The target is an Hpt domain-containing protein from Vibrio.

Target sequence: MTRFLKLITIYLFLINNKRCSTYMNSDSSLHTQWLTHFPADMQHHMAKVYLETMTEDLEALKEHLHEPKHLLQTVHKIKGGLAQIGLERIHQSALLTEQLGRSDSPLYQTALEKLITDLELSVNDVHHWVAQHT

Starting nanobody binder, with each chain numbered sequentially: DVQLQASGGGSVQAGGSLRLSCVASQNIFDFYALGWYRQVPGSQRERVALIVAGSAKYAGSVEGRFTISRDNAKNSIYLQMNNLKPEDSAVYYCRARNRNGYWGQGTQVTVSS

Structure prediction before any mutation:
Amino acid sequence: MTRFLKLITIYLFLINNKRCSTYMNSDSSLHTQWLTHFPADMQHHMAKVYLETMTEDLEALKEHLHEPKHLLQTVHKIKGGLAQIGLERIHQSALLTEQLGRSDSPLYQTALEKLITDLELSVNDVHHWVAQHT
Amino acid sequence: DVQLQASGGGSVQAGGSLRLSCVASQNIFDFYALGWYRQVPGSQRERVALIVAGSAKYAGSVEGRFTISRDNAKNSIYLQMNNLKPEDSAVYYCRARNRNGYWGQGTQVTVSS
Repeated sequence: MTRFLKLITIYLFLINNKRCSTYMNSDSSLHTQWLTHFPADMQHHMAKVYLETMTEDLEALKEHLHEPKHLLQTVHKIKGGLAQIGLERIHQSALLTEQLGRSDSPLYQTALEKLITDLELSVNDVHHWVAQHT
Repeated sequence: DVQLQASGGGSVQAGGSLRLSCVASQNIFDFYALGWYRQVPGSQRERVALIVAGSAKYAGSVEGRFTISRDNAKNSIYLQMNNLKPEDSAVYYCRARNRNGYWGQGTQVTVSS
């Protein structure tokens, strides 16, 4: 299976979940389902790494929110991590945020605040997942 | 609408110990990050210790001397401070983070030579 076929499959899955999830959508499940892509004995470790890493990145984002140009490297790092674990919805938010920041768009600040909100929701959901799986 | 009540500060001589306590108004299990910060007048708050995912991290200046801990049954966070130095003098604040960040009111620690 080539990378392109895998990407198309993931894209079709995301589209179908949007249509079906109107009545079954749980934001918490969308923020933790990426853990199921790892072997069961690795999931707890991956969740802890996510929590530790994103707690640091969120603190940096919020501390420097008034100087958003200084945050482009942090946004780039977050984008890469989200892509690597397959947290696609927030990865798309980080990608857009980075593009707006590099183009000096007036929308950059708003996109950055939305990204922070999305990350905090995901961190909170992963935190509760760890608590339920200890 | 979370309240954090910090206590246990005071004056000690260098080499002494203090234990700070912070009581939360709700179950501390709900927070993904629990920490202690300190601030000297005219400076920004400095993170001293943090619990995330069951693991503790420390600022380099306090590692080996300070220990953060929690007691979920008492909704409490602690900072055991040993071998205190004059440069540890500050107002110490507890913090609890979920989707919001909450601060305690602070407790003064003064370490004299």

All structures and effects described here are model predictions, untested by experiment.

Problem: How does the swap F31Y, in the binder's CDR1, compare with the starting design?

Solution: It comes out far behind in the prediction. Binder Phe31 hydrogen-bonds through its backbone to target His127, but with tyrosine the model cannot place the binder reliably. The added hydroxyl may be hard to accommodate, though a backbone contact does not explain this. The starting design remains the running best.

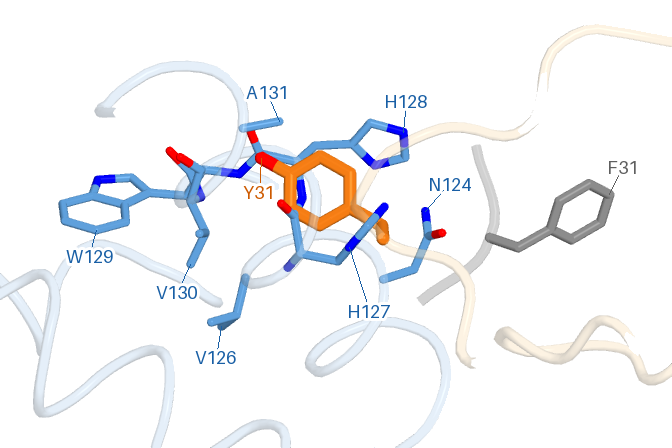
F31Y is overlaid on the earlier pose near target Asn124, His127 and His128, with the old side chain gray, the new one orange and target residues blue. Each close-up shows one of several predicted models, with close polar atoms joined by dashes; the text goes by what most predictions agree on, which may be fewer bonds.

Problem: What happens with A53P/K57R, both in CDR2?

Solution: This variant is a far poorer predicted binder, and is dropped. Binder Ala53 rests against target Lys48 and Leu51, with a backbone hydrogen bond to Lys48, while binder Lys57 forms a salt bridge with target Glu56. The variant has no dependable pose. Proline restricts the backbone and arginine changes the shape of the charged group, so either could be responsible.

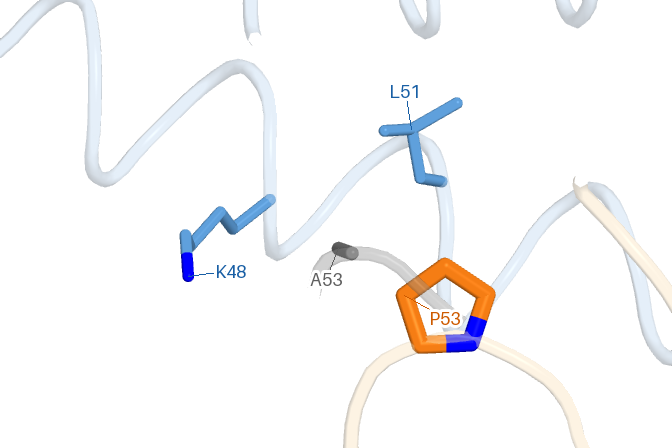
A53P is shown with target Lys48 and Leu51.

Problem: How does D30N/R99V, changing CDR1 and CDR3, fare?

Solution: It comes out ahead in the prediction and becomes the running best. Binder Arg99 lies against target Leu121, whereas Val99 meets Glu120, Leu121 and Asn124. Binder Tyr32 also gains contact with target Thr55. Position 30 only grazes target Asn124, His127 and His128, before and after. A compact nonpolar side chain plausibly suits the leucine, but removing the charge of Asp30 may also help.

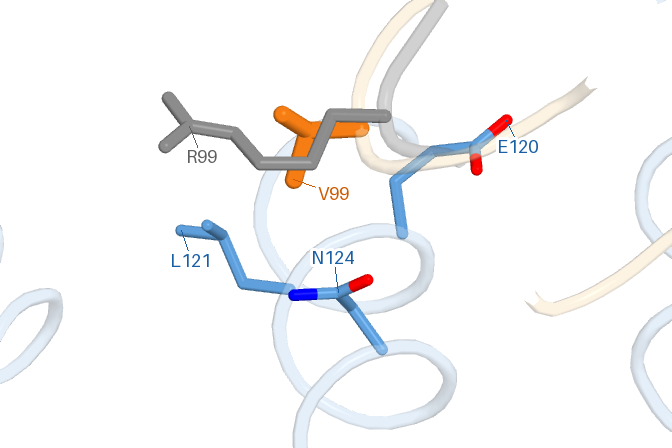
R99V is shown with target Glu120, Leu121 and Asn124.

Problem: What does A33H/V99N, in CDR1 and CDR3, do to the running best?

Solution: The variant falls far behind in the prediction, so Ala33 and Val99 stay. Binder Ala33 just brushes target Thr55, and Val99 sits against target Glu120, Leu121 and Asn124. After the swaps, the binder's placement is uncertain. Histidine may crowd the interface, or polar asparagine may suit the leucine poorly.

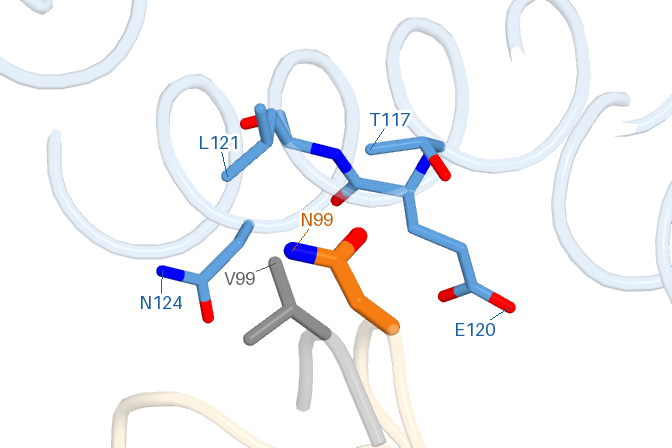
V99N is overlaid on the earlier pose beside target Glu120, Leu121 and Asn124.

Problem: How does F31Y fare in a binder that now carries D30N/R99V?

Solution: It is again a far poorer predicted binder, and is discarded. The backbone hydrogen bond from binder Phe31 to target His127 gives way to an unreliable pose. The same result in both backgrounds suggests that the difficulty lies with tyrosine itself at this position.

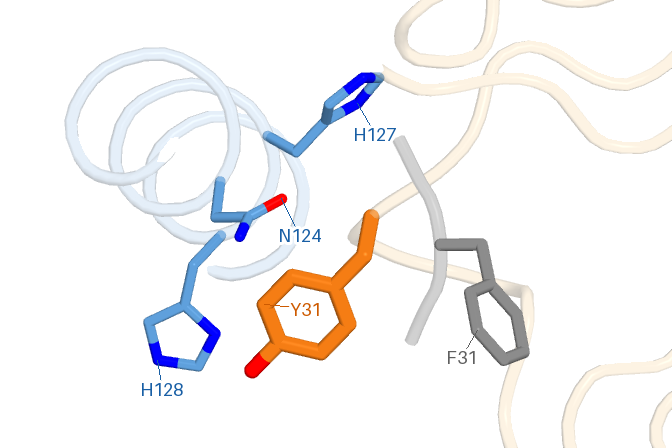
F31Y is shown with target Asn124, His127 and His128.

Problem: What is the effect of N98L in CDR3?

Solution: The prediction puts it far behind, and Asn98 is kept. Both asparagine and leucine make only glancing contact with target Glu120 and Asn124, and binder Lys57 even gains contact with target Glu52. These contacts do not explain the loss. Asparagine may support the loop's shape, or leucine may fit these polar surroundings poorly.

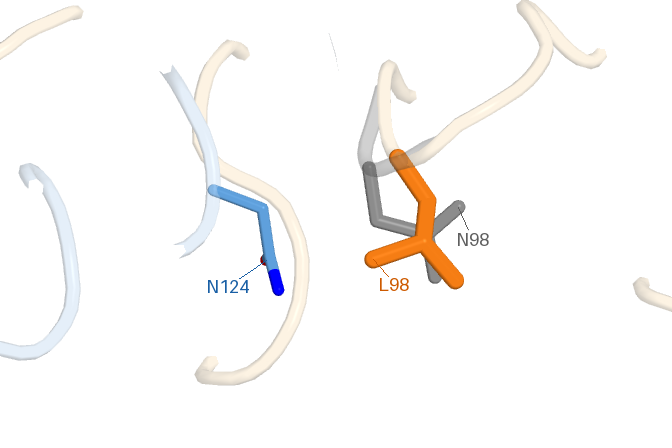
N98L is shown with target Asn124.

Problem: How does F29L/R97D, in CDR1 and CDR3, compare?

Solution: It is a poorer predicted binder and is not carried forward. Binder Leu29 keeps the backbone hydrogen bond to target His127 but loses the phenylalanine's contact with Ala131. Binder Arg97 forms salt bridges with target Glu59 and Glu120, despite lying near positive Lys62. Asp97 instead pairs with Lys62 and lies near negative Glu120. That exchange of charges looks unfavorable, although it is not tested alone.

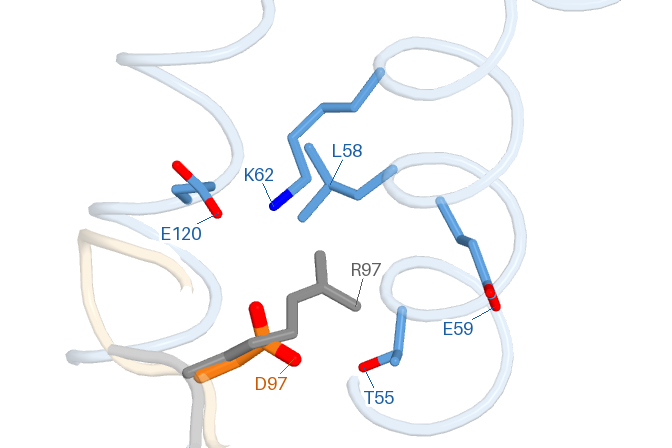
R97D is shown with target Glu59, Lys62 and Glu120.

Problem: What follows from Y32F in CDR1?

Solution: This variant lands far behind in the prediction, so Tyr32 stays. The binder's tyrosine contacts target Thr55, Val123 and His127 and hydrogen-bonds to Glu120. Phenylalanine keeps Val123 and His127 and adds Asn124, but loses Thr55 and the hydrogen bond. Since only a hydroxyl is removed, that group probably anchors the ring by pairing with the glutamate.

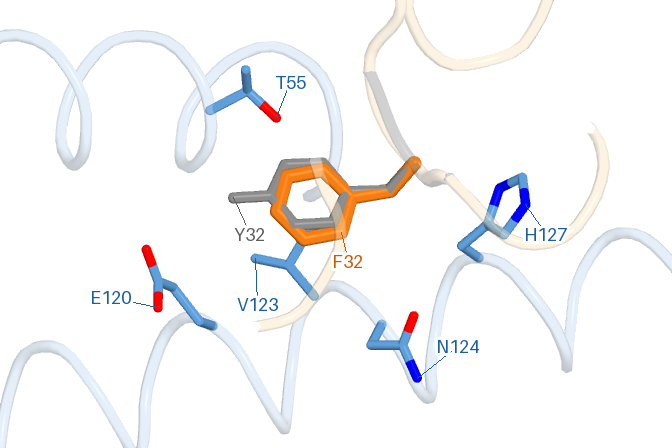
Y32F is shown with the old binder overlaid on the new pose, near target Thr55, Glu120, Val123 and His127.

Problem: How does the CDR2 pair L50D/A53R fare?

Solution: It is a far poorer predicted binder, and neither swap is kept. Binder Leu50 lightly touches target Thr55 and Glu56, and Ala53 sits against target Lys48 and Leu51. The model finds no trustworthy arrangement for the variant. Aspartate could repel Glu56, while arginine could crowd its site or repel Lys48.

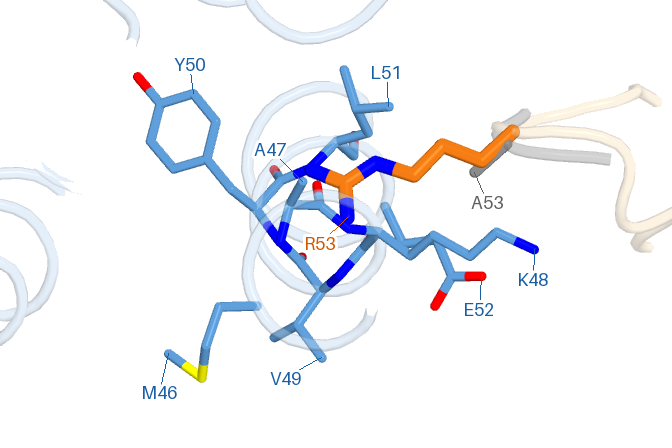
A53R is overlaid on the earlier pose near target Lys48, Leu51 and Glu52.

Problem: What does F29N do in CDR1?

Solution: It makes a better predicted binder, which becomes the running best. Binder Asn29 retains the backbone hydrogen bond to target His127 and gives up the contact with Ala131, so new contacts do not explain the gain. A small polar residue may suit the loop better. Losing Ala131 is evidently tolerable, which points toward R97D as the likelier problem in F29L/R97D.

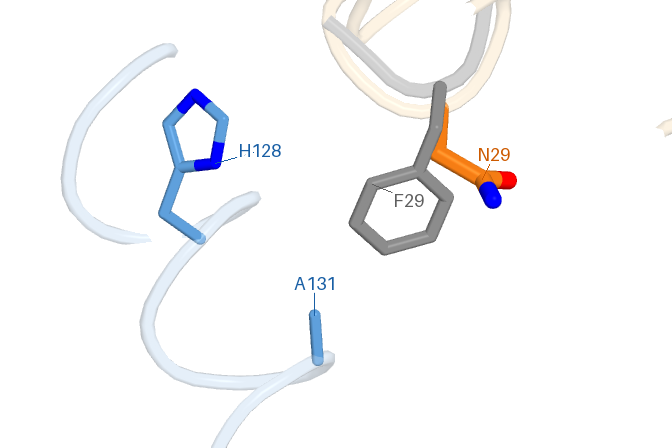
F29N is shown with target His128 and Ala131.

Problem: How does A53E in CDR2 compare with the running best?

Solution: It comes out far behind in the prediction and is set aside. Binder Glu53 keeps alanine's contacts with target Lys48 and Leu51 and adds a hydrogen bond to His127. The cost of confining a larger, charged group beside leucine may outweigh that bond. A preference for alanine's small size would also fit the proline and arginine variants, though each carries another swap.

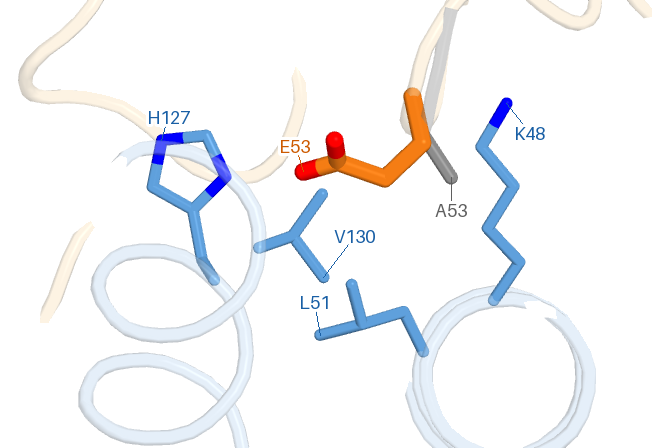
A53E is shown with target Lys48, Leu51, His127 and Val130.

Problem: What happens with V52M, also in CDR2?

Solution: The result is a far poorer predicted binder, so Val52 remains. Both side chains contact target Leu51, Glu52 and Thr55, but with methionine, binder Tyr32 loses its contact with Thr55. The longer, more flexible side chain may disturb a snug fit shared by the two loops.

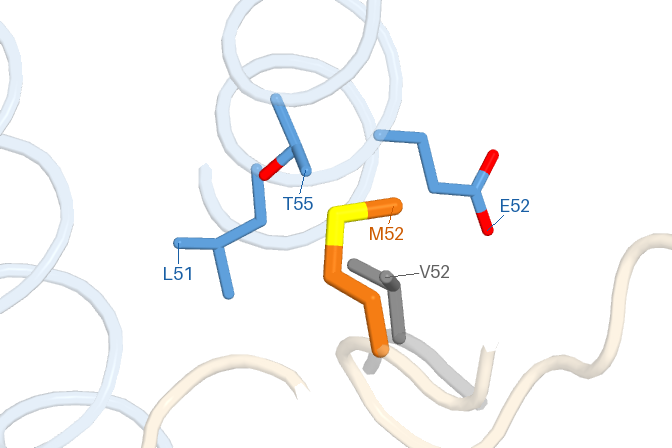
V52M is shown with target Leu51, Glu52 and Thr55.

Problem: How does F31V/Y32M, at neighboring CDR1 positions, fare?

Solution: It trails far behind in the prediction and is dropped. In the running best, binder Phe31 makes its backbone bond to target His127, while Tyr32 lies against Thr55, Val123, Asn124 and His127 and hydrogen-bonds to Glu120. Without these aromatic residues, no reliable pose emerges. Methionine cannot replace the tyrosine's hydroxyl, but valine may contribute to the loss too.

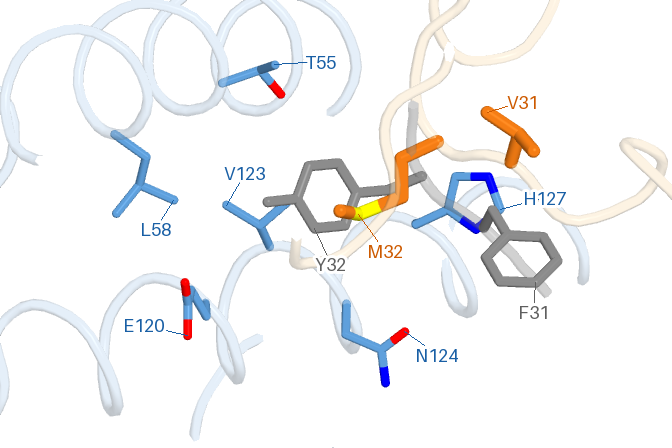
F31V/Y32M is shown with target Thr55, Glu120, Val123, Asn124 and His127.

Problem: What is the effect of F31L/L50D, in CDR1 and CDR2?

Solution: This is a far poorer predicted binder, and the running best stands. Binder Phe31 has its backbone bond to target His127, and Leu50 skims target Thr55 and Glu56. The variant cannot be positioned with confidence. Every variant that replaces Phe31 or introduces Asp50 does badly, so altered CDR1 shape and repulsion from Glu56 are both plausible causes.

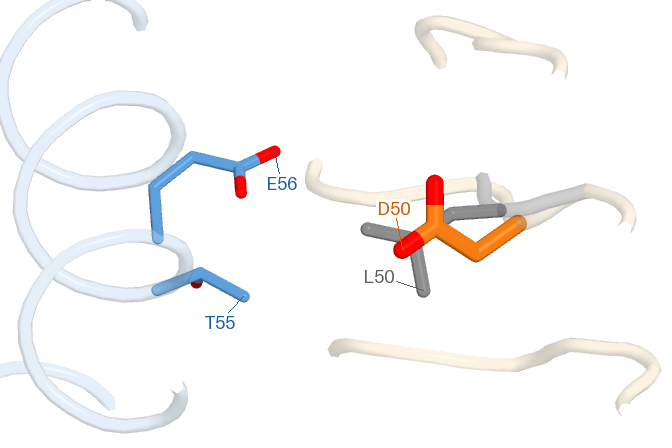
L50D is overlaid on the earlier pose beside target Thr55 and Glu56.

Problem: What does R95N, at the base of CDR3, do?

Solution: It comes out ahead in the prediction and takes over as the running best. Binder Arg95 lies near the like charge of target Lys62, whereas Asn95 makes no consistent target contact. Binder Tyr32 now also rests against target Glu120, while binder Arg97 loses its salt bridge to that residue. Relief of repulsion and closer seating of the tyrosine are likely contributors.

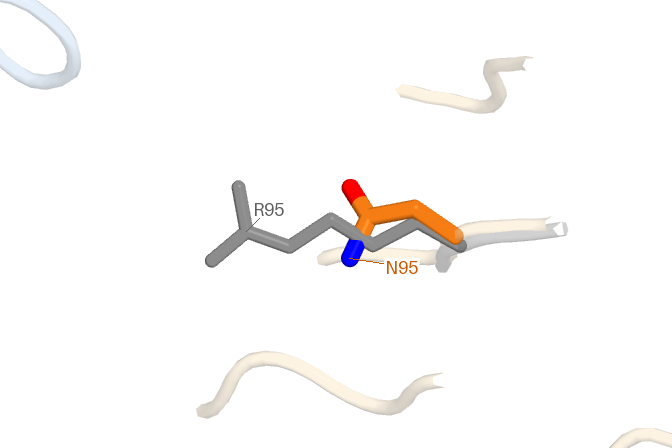
R95N is shown with no target residue close enough to be drawn.

Problem: How does N30T/Y32A in CDR1 compare?

Solution: The prediction leaves it far behind, and it is not kept. Binder Asn30 only brushes target Asn124, His127 and His128, but Tyr32 contacts Thr55, Glu120, Val123 and His127 and hydrogen-bonds to Glu120. The variant has no well-defined pose. Losing the tyrosine is the likelier cause, given Y32F, though a contribution from threonine cannot be excluded.

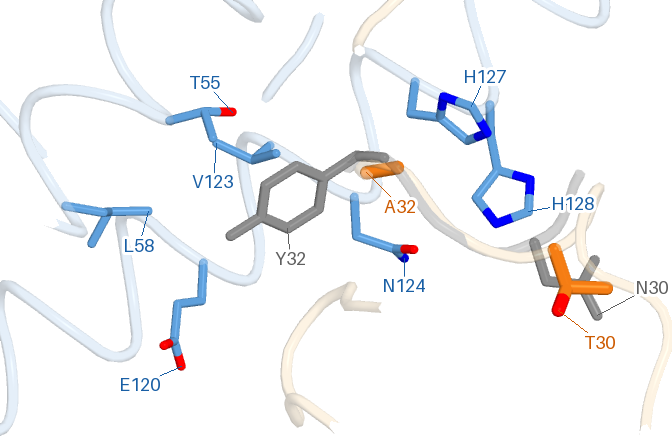
N30T/Y32A is shown with target Thr55, Glu120, Val123, Asn124, His127 and His128.

The best design overall carries F29N/D30N/R95N/R99V. It is a far better predicted binder than the start, and its interface is modelled with confidence.

Final sequence: DVQLQASGGGSVQAGGSLRLSCVASQNINNFYALGWYRQVPGSQRERVALIVAGSAKYAGSVEGRFTISRDNAKNSIYLQMNNLKPEDSAVYYCNARNVNGYWGQGTQVTVSS

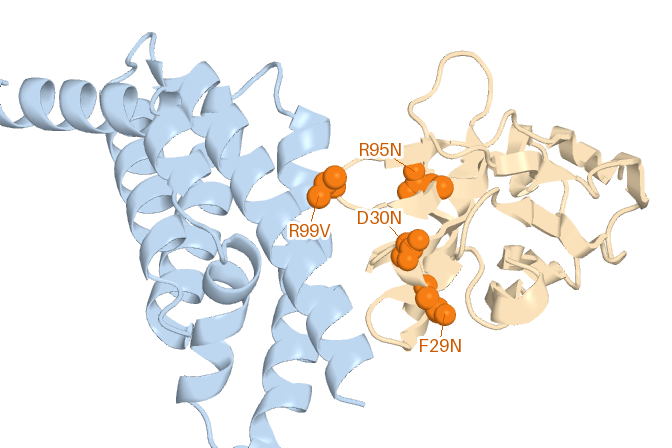
The final complex is shown with the target pale blue, the binder pale orange and the side chains that differ from the start as orange spheres.

On this helical target surface, the predictions favor a tyrosine at binder position 32, with its ring against target Thr55, Val123 and His127 and a hydrogen bond to Glu120. They favor keeping Phe31 and placing asparagine at 29, both of which bond through their backbones to target His127. Compact nonpolar side chains appear to suit the target's leucines: binder Val52 and Ala53 by Leu51, and Val99 by Leu121, although Val99 arrives together with Asn30.

The target's acidic residues are met by binder Arg47, which pairs with Glu56 and Glu59, Lys57, which pairs with Glu56, and Tyr37, which hydrogen-bonds to Glu59. These contacts persist, though none is tested by a swap of its own. At binder position 95, the predictions prefer neutral asparagine to an arginine near target Lys62.

They disfavor removing the hydroxyl of binder Tyr32 or adding one to Phe31, enlarging positions 52 or 53, and putting leucine at 98. Acidic residues at binder positions 50 and 97 also look unfavorable, on the weaker evidence of paired swaps.